The starting design was a 67-residue minibinder built as two helices joined by a short connection. Its target was the mobilisation protein MobC from *Chitinophaga eiseniae*, possibly one domain of it, which presented a largely helical surface. The two sequences, each numbered from its first residue, were as follows.

Target, MobC: MDIKERKWISIRVKPAEYRQIFQLFQATTCRKLSEYVRAVLLRIPVTVKHRNQSADDLLAELITMKNELSAIGNNFNQAVKKLHTLREQPEYLVWILSQERQQRDLLQKIAEINQRMNQIYQQWSQK

Binder, starting design: SEARLAALQAEFDRKKEEAEDILRARSTASLGEKGAYVIKSRDALFELRDINLEIIDEMPRLMREAQ

Backbone model:
């Protein structure tokens, strides 16, 4: 029924207005611009990507990140042992190159966790 | 306290820049030098991990004090 009776609403906007509307849309969980615009016009609540969570939810995220960080230490010690073992062997080059990728990935993960902790604190401080 | 949290974050940001510099220098280092950089970058990454753990221990205390 509704599919057969769909109608268009067309609105001419200035380029700066379009950019502002698109930026507001991107801050929400809406999947399409038309979904966002329809929700705003009908006064339907839209979900913003950054939302306030309960204190219990935020504390649970911190526990998860603590566990992730703790796991990093075990892998690091094993890498150092392998460096000592392989130093004079042909496999040394392959291992060295693999460590470069693994350590860049680890730095990215550590930085992502730090950023999420900052987001959690900002959400909490906003009340 | 919030002052301690801010100090930890500033230390993290500073040490993260150092870790990035070490990893960048390793990518252009000779094969003979790369082994030493594996140790140096390990130490730098471990410091960052420890700072994050200190932040994680500080945050729940601050969040509960605000209740």
């Amino acid at each position: 029924m509704d599919i057969k009776e769909r109608k268009w609403i067309s609105i001419r906007v200035k380029p700066a207005e379009y950019r502002q509307i698109f930026q507001l849309f991107q801050a929400t969980t809406c999947r399409k611009l038309s979904e966002y615009v329809r929700a705003v016009l009908l006064r339907i609540p839209v979900t913003v990507k950054h939302r306030n969570q309960s204190a219990d939810d935020l504390l649970a995220e911190l526990i998860t990140m603590k566990n992730e960080l703790s796991a990093i230490g075990n892998n690091f010690n094993q890498a150092v042992k392998k460096l000592h073992t392989l130093r004079e062997q042909p496999e040394y080059l392959v291992w060295i190159l693999s460590q470069e990728r693994q350590q860049r990935d680890l730095l990215q993960k550590i930085a992502e966790i730090n950023q999420r902790m900052n987001q959690i604190y900002q959400q909490w401080s906003q009340k | 306290s919030e002052a301690r949290l801010a100090a930890l974050q500033a230390e993290f940001d500073r040490k993260k820049e150092e870790a990035e510099d070490i990893l960048r220098a390793r990518s252009t280092a000779s094969l003979g030098e790369k082994g030493a950089y594996v140790i140096k970058s390990r130490d730098a990454l471990f410091e960052l991990r420890d700072i994050n753990l200190e932040i994680i221990d500080e945050m729940p205390r601050l969040m509960r004090e605000a209740q």

In the starting pose, binder helix 1 ran along target residues E100 to Y121. Its F12 packed on I110 and N114, L23 on R104 and L107, and Q9 hydrogen-bonded to N114. Binder helix 2 made the broader contact. L45 packed on F76, Q103, L106 and L107; N52 hydrogen-bonded to N114 and to the backbone of I110; I56 and M59 filled a greasy patch around L62 and M117; and D57 formed a salt bridge with K66. All structures and outcomes described here were computed by a structure prediction model, not measured, and real binding may differ. Each candidate was compared with the best design so far.

### Candidate 1: positions 20 and 38

This candidate carried E to V at position 20 and V to T at position 38. The predicted binding call for the pair was no change, and neither mutation was kept. On helix 2, V38 had packed on target L83, W95 and Q99, while its backbone hydrogen-bonded to Q103. T38 lost only the L83 contact. Residue 20 on helix 1 made just slight contact with L107 either way. Threonine is close to valine in size, which may be why so little moved.

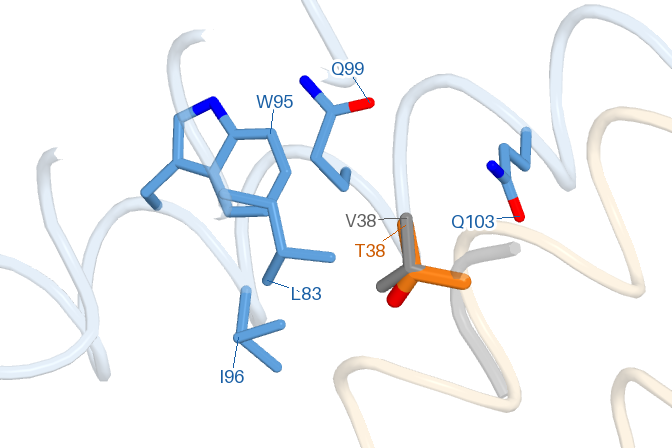
V to T at position 38 of the binder, near target L83, W95, I96, Q99 and Q103 (old side chain gray, new one orange, target residues blue). Here and below, any dashes link polar atoms that lie close in one sampled model; a bond that most other predictions lack is treated as absent in the text.

### Candidate 2: positions 53 and 57

The mutations were L to A at position 53 and D to L at position 57, both on helix 2. I would call the pair a loser for binding the target, as predicted, and the best design so far stood. L53 had packed on target L69, whereas A53 only grazed L62. D57 had paired with K66, and L57 found no steady partner. Nearby, R49 also let go of L69. The likely reason is that this edge lost both a greasy contact and a charge pair, though the two effects cannot be separated.

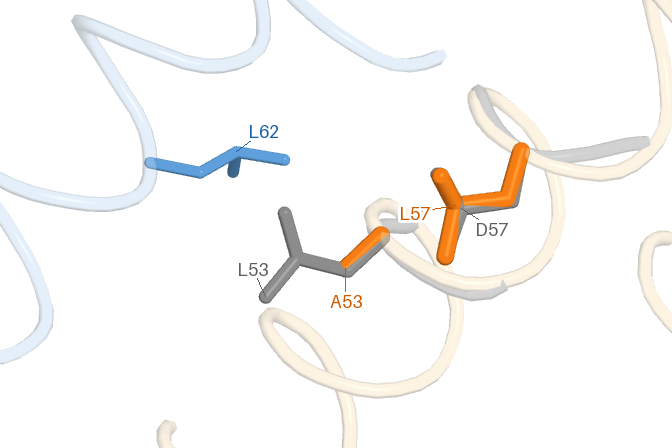
L to A at position 53 and D to L at position 57, with the old binder laid onto the new pose, near target L62.

### Candidate 3: positions 35, 41, 53 and 67

Here the mutations were G to W at position 35, S to Y at position 41, L to E at position 53 and Q to F at position 67. The predicted outcome of the set was a destabilized complex, and it was set aside. G35 had lain lightly against target L83, Y92 and I96; W35 packed on L83, H84, R87 and Y92. Y41 gained packing on F76 and L107, and E53 still packed on L69. F67, near the end of the chain, settled on nothing. Some contacts therefore grew while the prediction worsened. Fitting a bulky tryptophan in place of glycine may have carried a cost, but the contacts do not prove it.

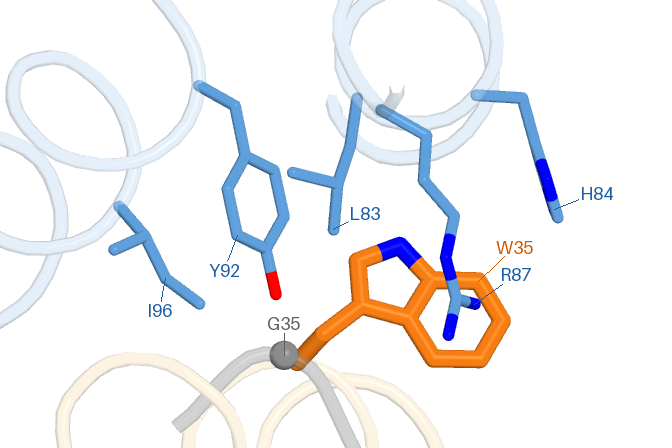
G to W at position 35, near target L83, H84, R87, Y92 and I96.

### Candidate 4: positions 23, 48, 66 and 67

This candidate combined L to A at position 23, L to F at position 48, A to L at position 66 and Q to F at position 67. The binding call was a large predicted loss, and the best design so far was unchanged. On helix 1, L23 had packed on target R104 and L107; A23 reached neither steadily. F48 gained packing on L107 and I110, and L66 kept the contact with W124 that A66 had made. The clearest deficit was at position 23, where alanine was probably too small to fill the space, but the four mutations were not tested apart.

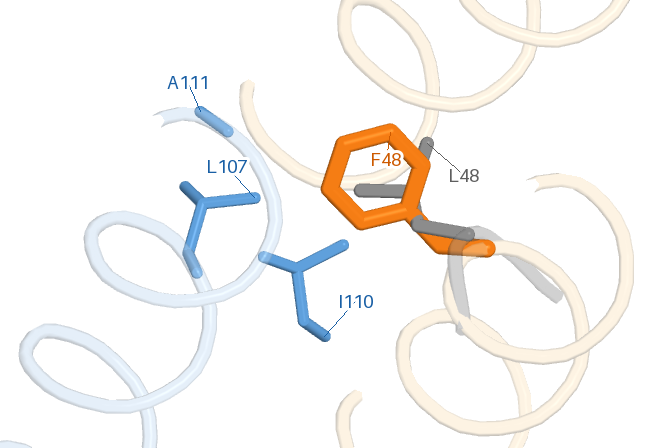
L to F at position 48, near target L107, I110 and A111.

### Candidate 5: positions 2, 5, 41 and 52

The mutations were E to M at position 2, L to R at position 5, S to M at position 41 and N to I at position 52. I would call this combination a loser in the predictions, and nothing was carried forward. N52 had hydrogen-bonded to target N114 and to the backbone of I110; I52 kept packing on N114 and M117 but made no hydrogen bond. At the start of helix 1, M2 lost the hydrogen bond to Y121, while R5 gained one to N118. M41 exchanged a hydrogen bond to Q103 for packing. Isoleucine cannot replace the polar contacts of asparagine, which may have contributed.

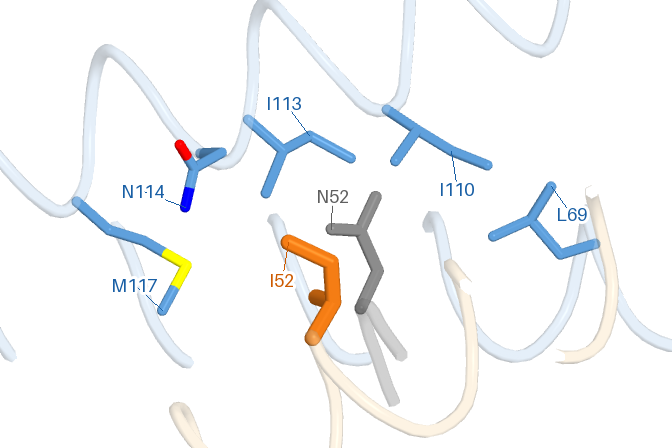
N to I at position 52, near target L69, I110, I113, N114 and M117.

### Candidate 6: positions 20 and 45

The pair was E to M at position 20 and L to F at position 45. The predicted outcome was a destabilized complex, so the best design so far remained in place. Residue 20 touched target L107 only lightly before and after. L45, in the middle of helix 2, had packed on F76, Q103, L106 and L107; F45 traded L106 for I110. Elsewhere, the backbone of V38 lost its hydrogen bond to Q103, and R49 lost one to the backbone of L69. Phenylalanine's extra bulk may have disturbed this central contact.

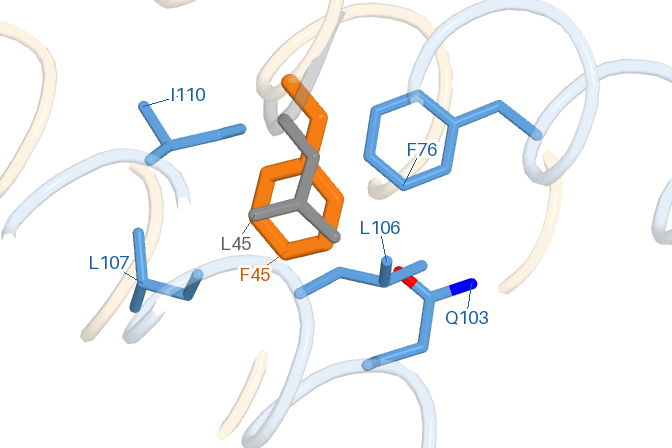
L to F at position 45, near target F76, Q103, L106, L107 and I110.

### Candidate 7: positions 5 and 57

This candidate carried L to M at position 5 and D to N at position 57. The binding call was no predicted change, and neither mutation was adopted. M5 lost the steady packing that L5 had made on target Y121. N57 replaced the salt bridge between D57 and K66 with a hydrogen bond to the same lysine. Asparagine is uncharged but still polar, so it could keep a partner there, which may explain why little was lost.

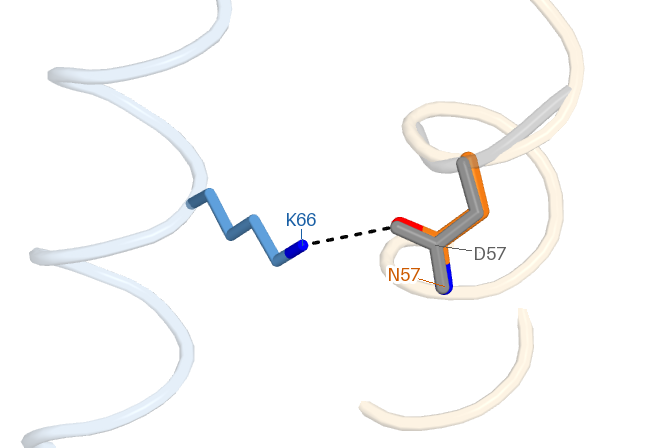
D to N at position 57, near target K66.

### Candidate 8: positions 2, 5, 42 and 59

The mutations were E to D at position 2, L to K at position 5, R to F at position 42 and M to Y at position 59. I would call the set neutral for predicted binding, and it was not carried forward. Y59 kept all the packing of M59 on target L62, M117, I120 and Y121, and added a hydrogen bond to the backbone of M117. K5 still packed on Y121 and gained a hydrogen bond to N118. F42 held F76 but exchanged V80 for A79 and Q103. Against these, D2 lost its hydrogen bond to Y121, and P60 lost its packing on L59 and L62. Gains and losses may simply have offset each other.

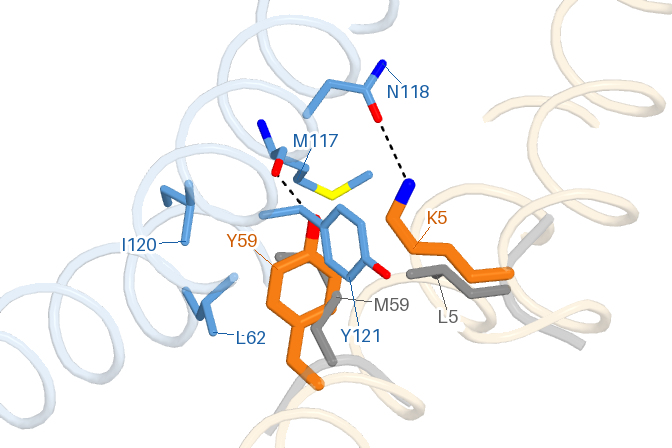
M to Y at position 59 and L to K at position 5, near target L62, M117, N118, I120 and Y121.

### Candidate 9: positions 27 and 56

Here S became N at position 27 and I became F at position 56. The predicted outcome was a destabilized complex, and the earlier design was retained. Residue 27 lay lightly against target E100 and R104 in both versions. I56 had packed on L62, M65, K66 and M117; F56 kept only M117 and turned to A55 and L59. The neighboring salt bridge from D57 to K66 also disappeared. The larger, aromatic ring probably did not fit where isoleucine had sat.

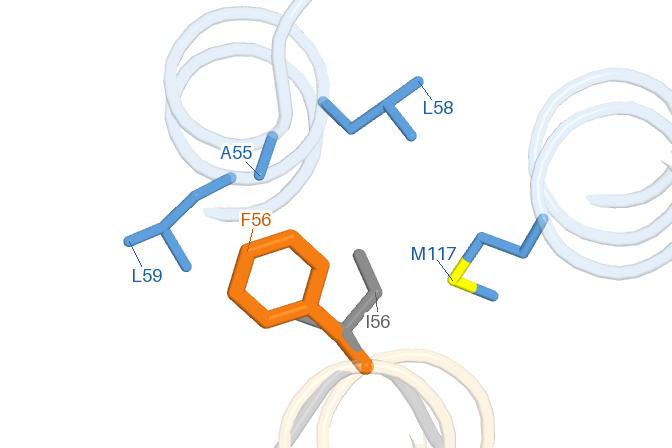
I to F at position 56, with the old binder laid onto the new pose, near target A55, L58, L59 and M117.

### Candidate 10: positions 9, 23, 39 and 52

This candidate carried Q to N at position 9, L to S at position 23, I to D at position 39 and N to Y at position 52. The binding call was a large predicted loss, and all four mutations were dropped. N9 lost the hydrogen bond to target N114, and S23 kept only faint contact where L23 had packed on R104 and L107. D39 gave up packing on L83 for a hydrogen bond to H84. Y52, by contrast, still packed on L69, N114 and M117. Small or charged polar groups in place of greasy ones at positions 23 and 39 are a plausible cause, though not an isolated one.

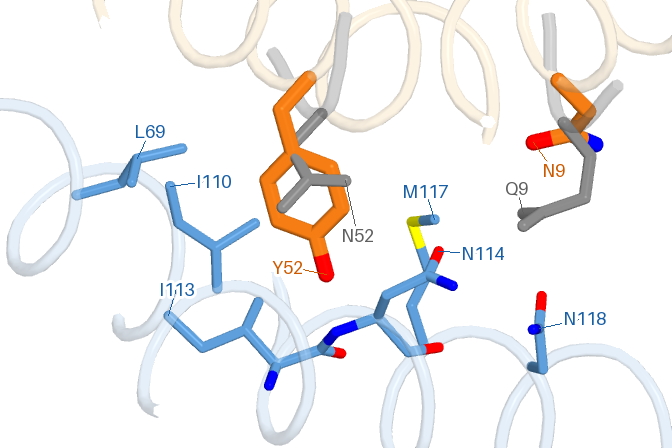
N to Y at position 52 and Q to N at position 9, near target L69, I110, I113, N114, M117 and N118.

### Candidate 11: positions 26 and 52

The mutations were R to F at position 26 and N to Q at position 52. I would call the pair neutral for predicted binding, so the best design so far did not change. R26, late in helix 1, had packed on target E100 and hydrogen-bonded to Q103; F26 kept the packing alone. Q52 preserved the hydrogen bond to N114 but lost the one to the backbone of I110. Glutamine carries the same amide group as asparagine, which may be why position 52 tolerated it.

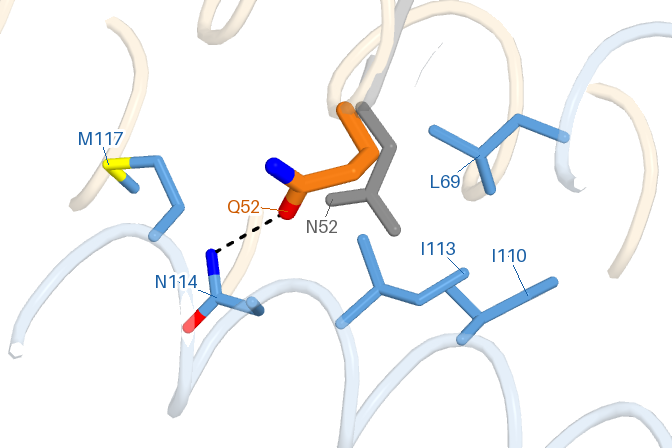
N to Q at position 52, near target L69, I110, I113, N114 and M117.

### Candidate 12: positions 12, 23, 27 and 45

This set comprised F to H at position 12, L to Y at position 23, S to A at position 27 and L to A at position 45. The predicted outcome left the complex unchanged, and the set was not kept. H12 held target N114 but lost I110. Y23 still packed on R104, adding E100 and Q103. A45 retained only L106 of the four residues L45 had touched. The wide reach of leucine at position 45 therefore seemed dispensable in this setting, although the other mutations may have compensated.

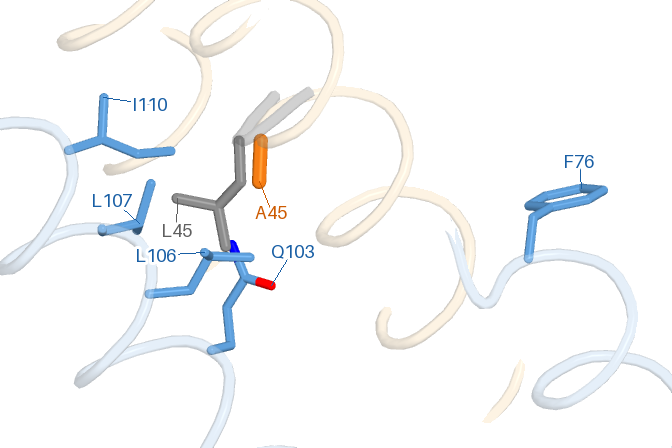
L to A at position 45, near target F76, Q103, L106, L107 and I110.

### Candidate 13: positions 26, 41, 42 and 60

The mutations were R to Q at position 26, S to F at position 41, R to N at position 42 and P to V at position 60. The binding call was no predicted change, and the set was left behind. Q26 kept the hydrogen bond to target Q103 but not the packing on E100. F41 swapped its hydrogen bond to Q103 for packing on Q103 and L107. N42 was too short to do more than graze F76 and V80, while V60 still packed on L59 and L62. The contacts alone do not show why the sum came out even.

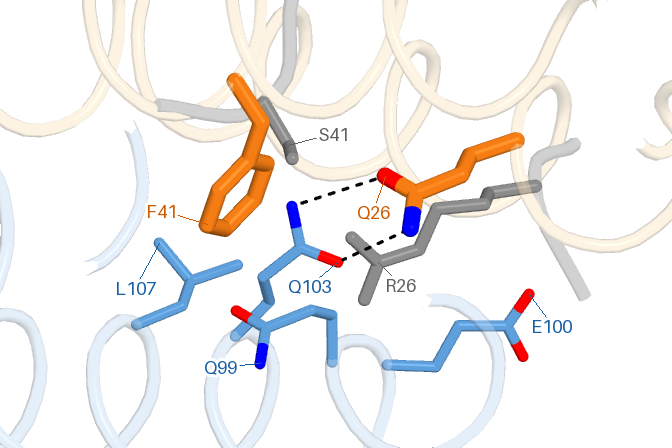
R to Q at position 26 and S to F at position 41, near target Q99, E100, Q103 and L107.

### Candidate 14: positions 26 and 45

This candidate paired R to F at position 26 with L to V at position 45. I would call the pair a winner for predicted binding, and it became the best design so far, with both mutations carried forward. F26 packed on target I96 and E100, giving up the hydrogen bond to Q103. V45 kept only L106, yet L23 now also packed on Q103, and K34 formed a salt bridge with E100. A smaller greasy residue at position 45 may have let the helices settle better, but the pair was not separated.

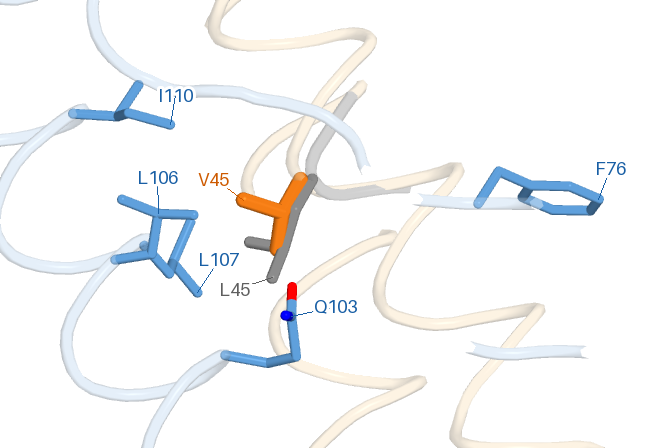
L to V at position 45, near target F76, Q103, L106, L107 and I110.

### Candidate 15: positions 26, 34, 46 and 52

Built on the new best, this candidate carried F to N at position 26, K to M at position 34, F to E at position 46 and N to T at position 52. The predicted outcome was a destabilized complex, and the previous design was retained. N26 barely met target E100, and M34 lost the salt bridge to that residue. F46 had packed on I72, G73, N74 and L106; E46 only brushed N74. T52 kept L69 and M117 but lost both hydrogen bonds. Placing a charge at position 46, among largely greasy contacts, was probably unfavorable, though any of the four could have contributed.

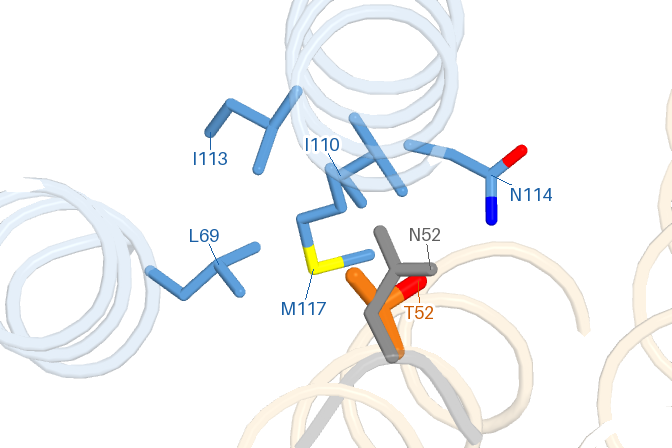
N to T at position 52, near target L69, I110, I113, N114 and M117.

### Candidate 16: positions 9, 16, 23 and 51

The mutations were Q to F at position 9, K to A at position 16, L to V at position 23 and I to T at position 51. The binding call was a predicted gain, and all four joined the best design so far. Q9 had hydrogen-bonded to target N114 and N118; F9 packed on M117, I120 and Y121. A16 moved from A111 to N114, and V23 packed on Q103, L106 and L107. Position 51 had no steady contact either way. The binder also shifted: E2 and L5 moved from Y121 to W124, and F12 gained L69. Greasy, aromatic F9 suits its new neighbors, but the gain belongs to the set.

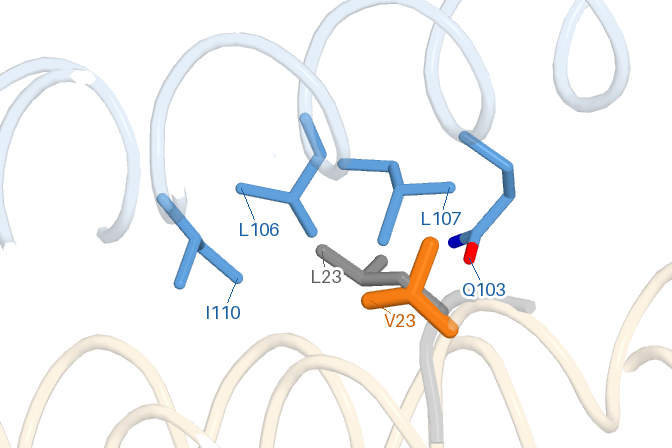
L to V at position 23, with the old binder laid onto the new pose, near target Q103, L106, L107 and I110.

### The final design

The last candidate was the best overall, and its predicted binding was far better than that of the starting design. It carried Q9F, K16A, L23V, R26F, L45V and I51T.

Final design: SEARLAALFAEFDRKAEEAEDIVRAFSTASLGEKGAYVIKSRDAVFELRDTNLEIIDEMPRLMREAQ

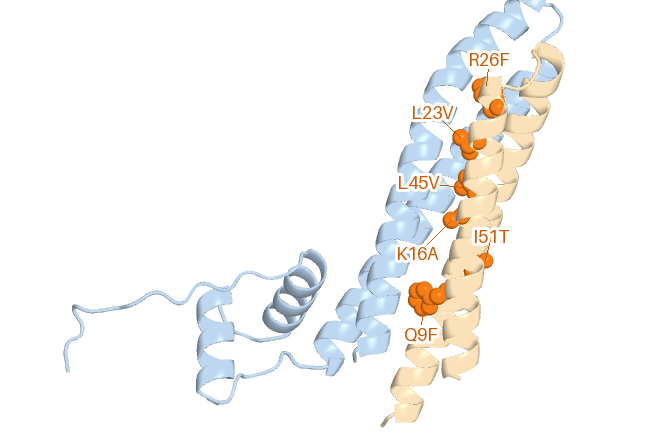
The whole final complex, with the target pale blue, the binder pale orange and the side chains that differ from the start shown as orange spheres.

### What this target wants from a binder

The predictions favored a greasy seam along both binder helices. On helix 1, F9 and F12 met target M117 and its neighbors, and V23 met L106 and L107. Position 23 seemed to want a side chain with some greasy bulk: valine was in a winning set and tyrosine in a neutral one, while alanine and serine were in the two sets that lost most. At position 26, phenylalanine appeared in one neutral and one winning pair, glutamine in a neutral set and asparagine in a losing one, so an aromatic is a reasonable but unproven choice.

On helix 2, position 45 favored modest size: valine was in a gain, alanine was tolerated and phenylalanine was in a loss. Position 52 favored an amide, since glutamine was tolerated while isoleucine, tyrosine and threonine all fell in losing sets. Isoleucine at 56 and leucine at 53 are best kept, and position 57 should stay polar opposite K66. The predictions also advise against tryptophan at 35 and a charge at 39 or 46. Because the mutations were always tested in combination, each of these preferences remains tentative. Nor was a longer list of contacts a reliable guide: the salt bridge from K34 to E100 appeared in winning, neutral and losing candidates alike.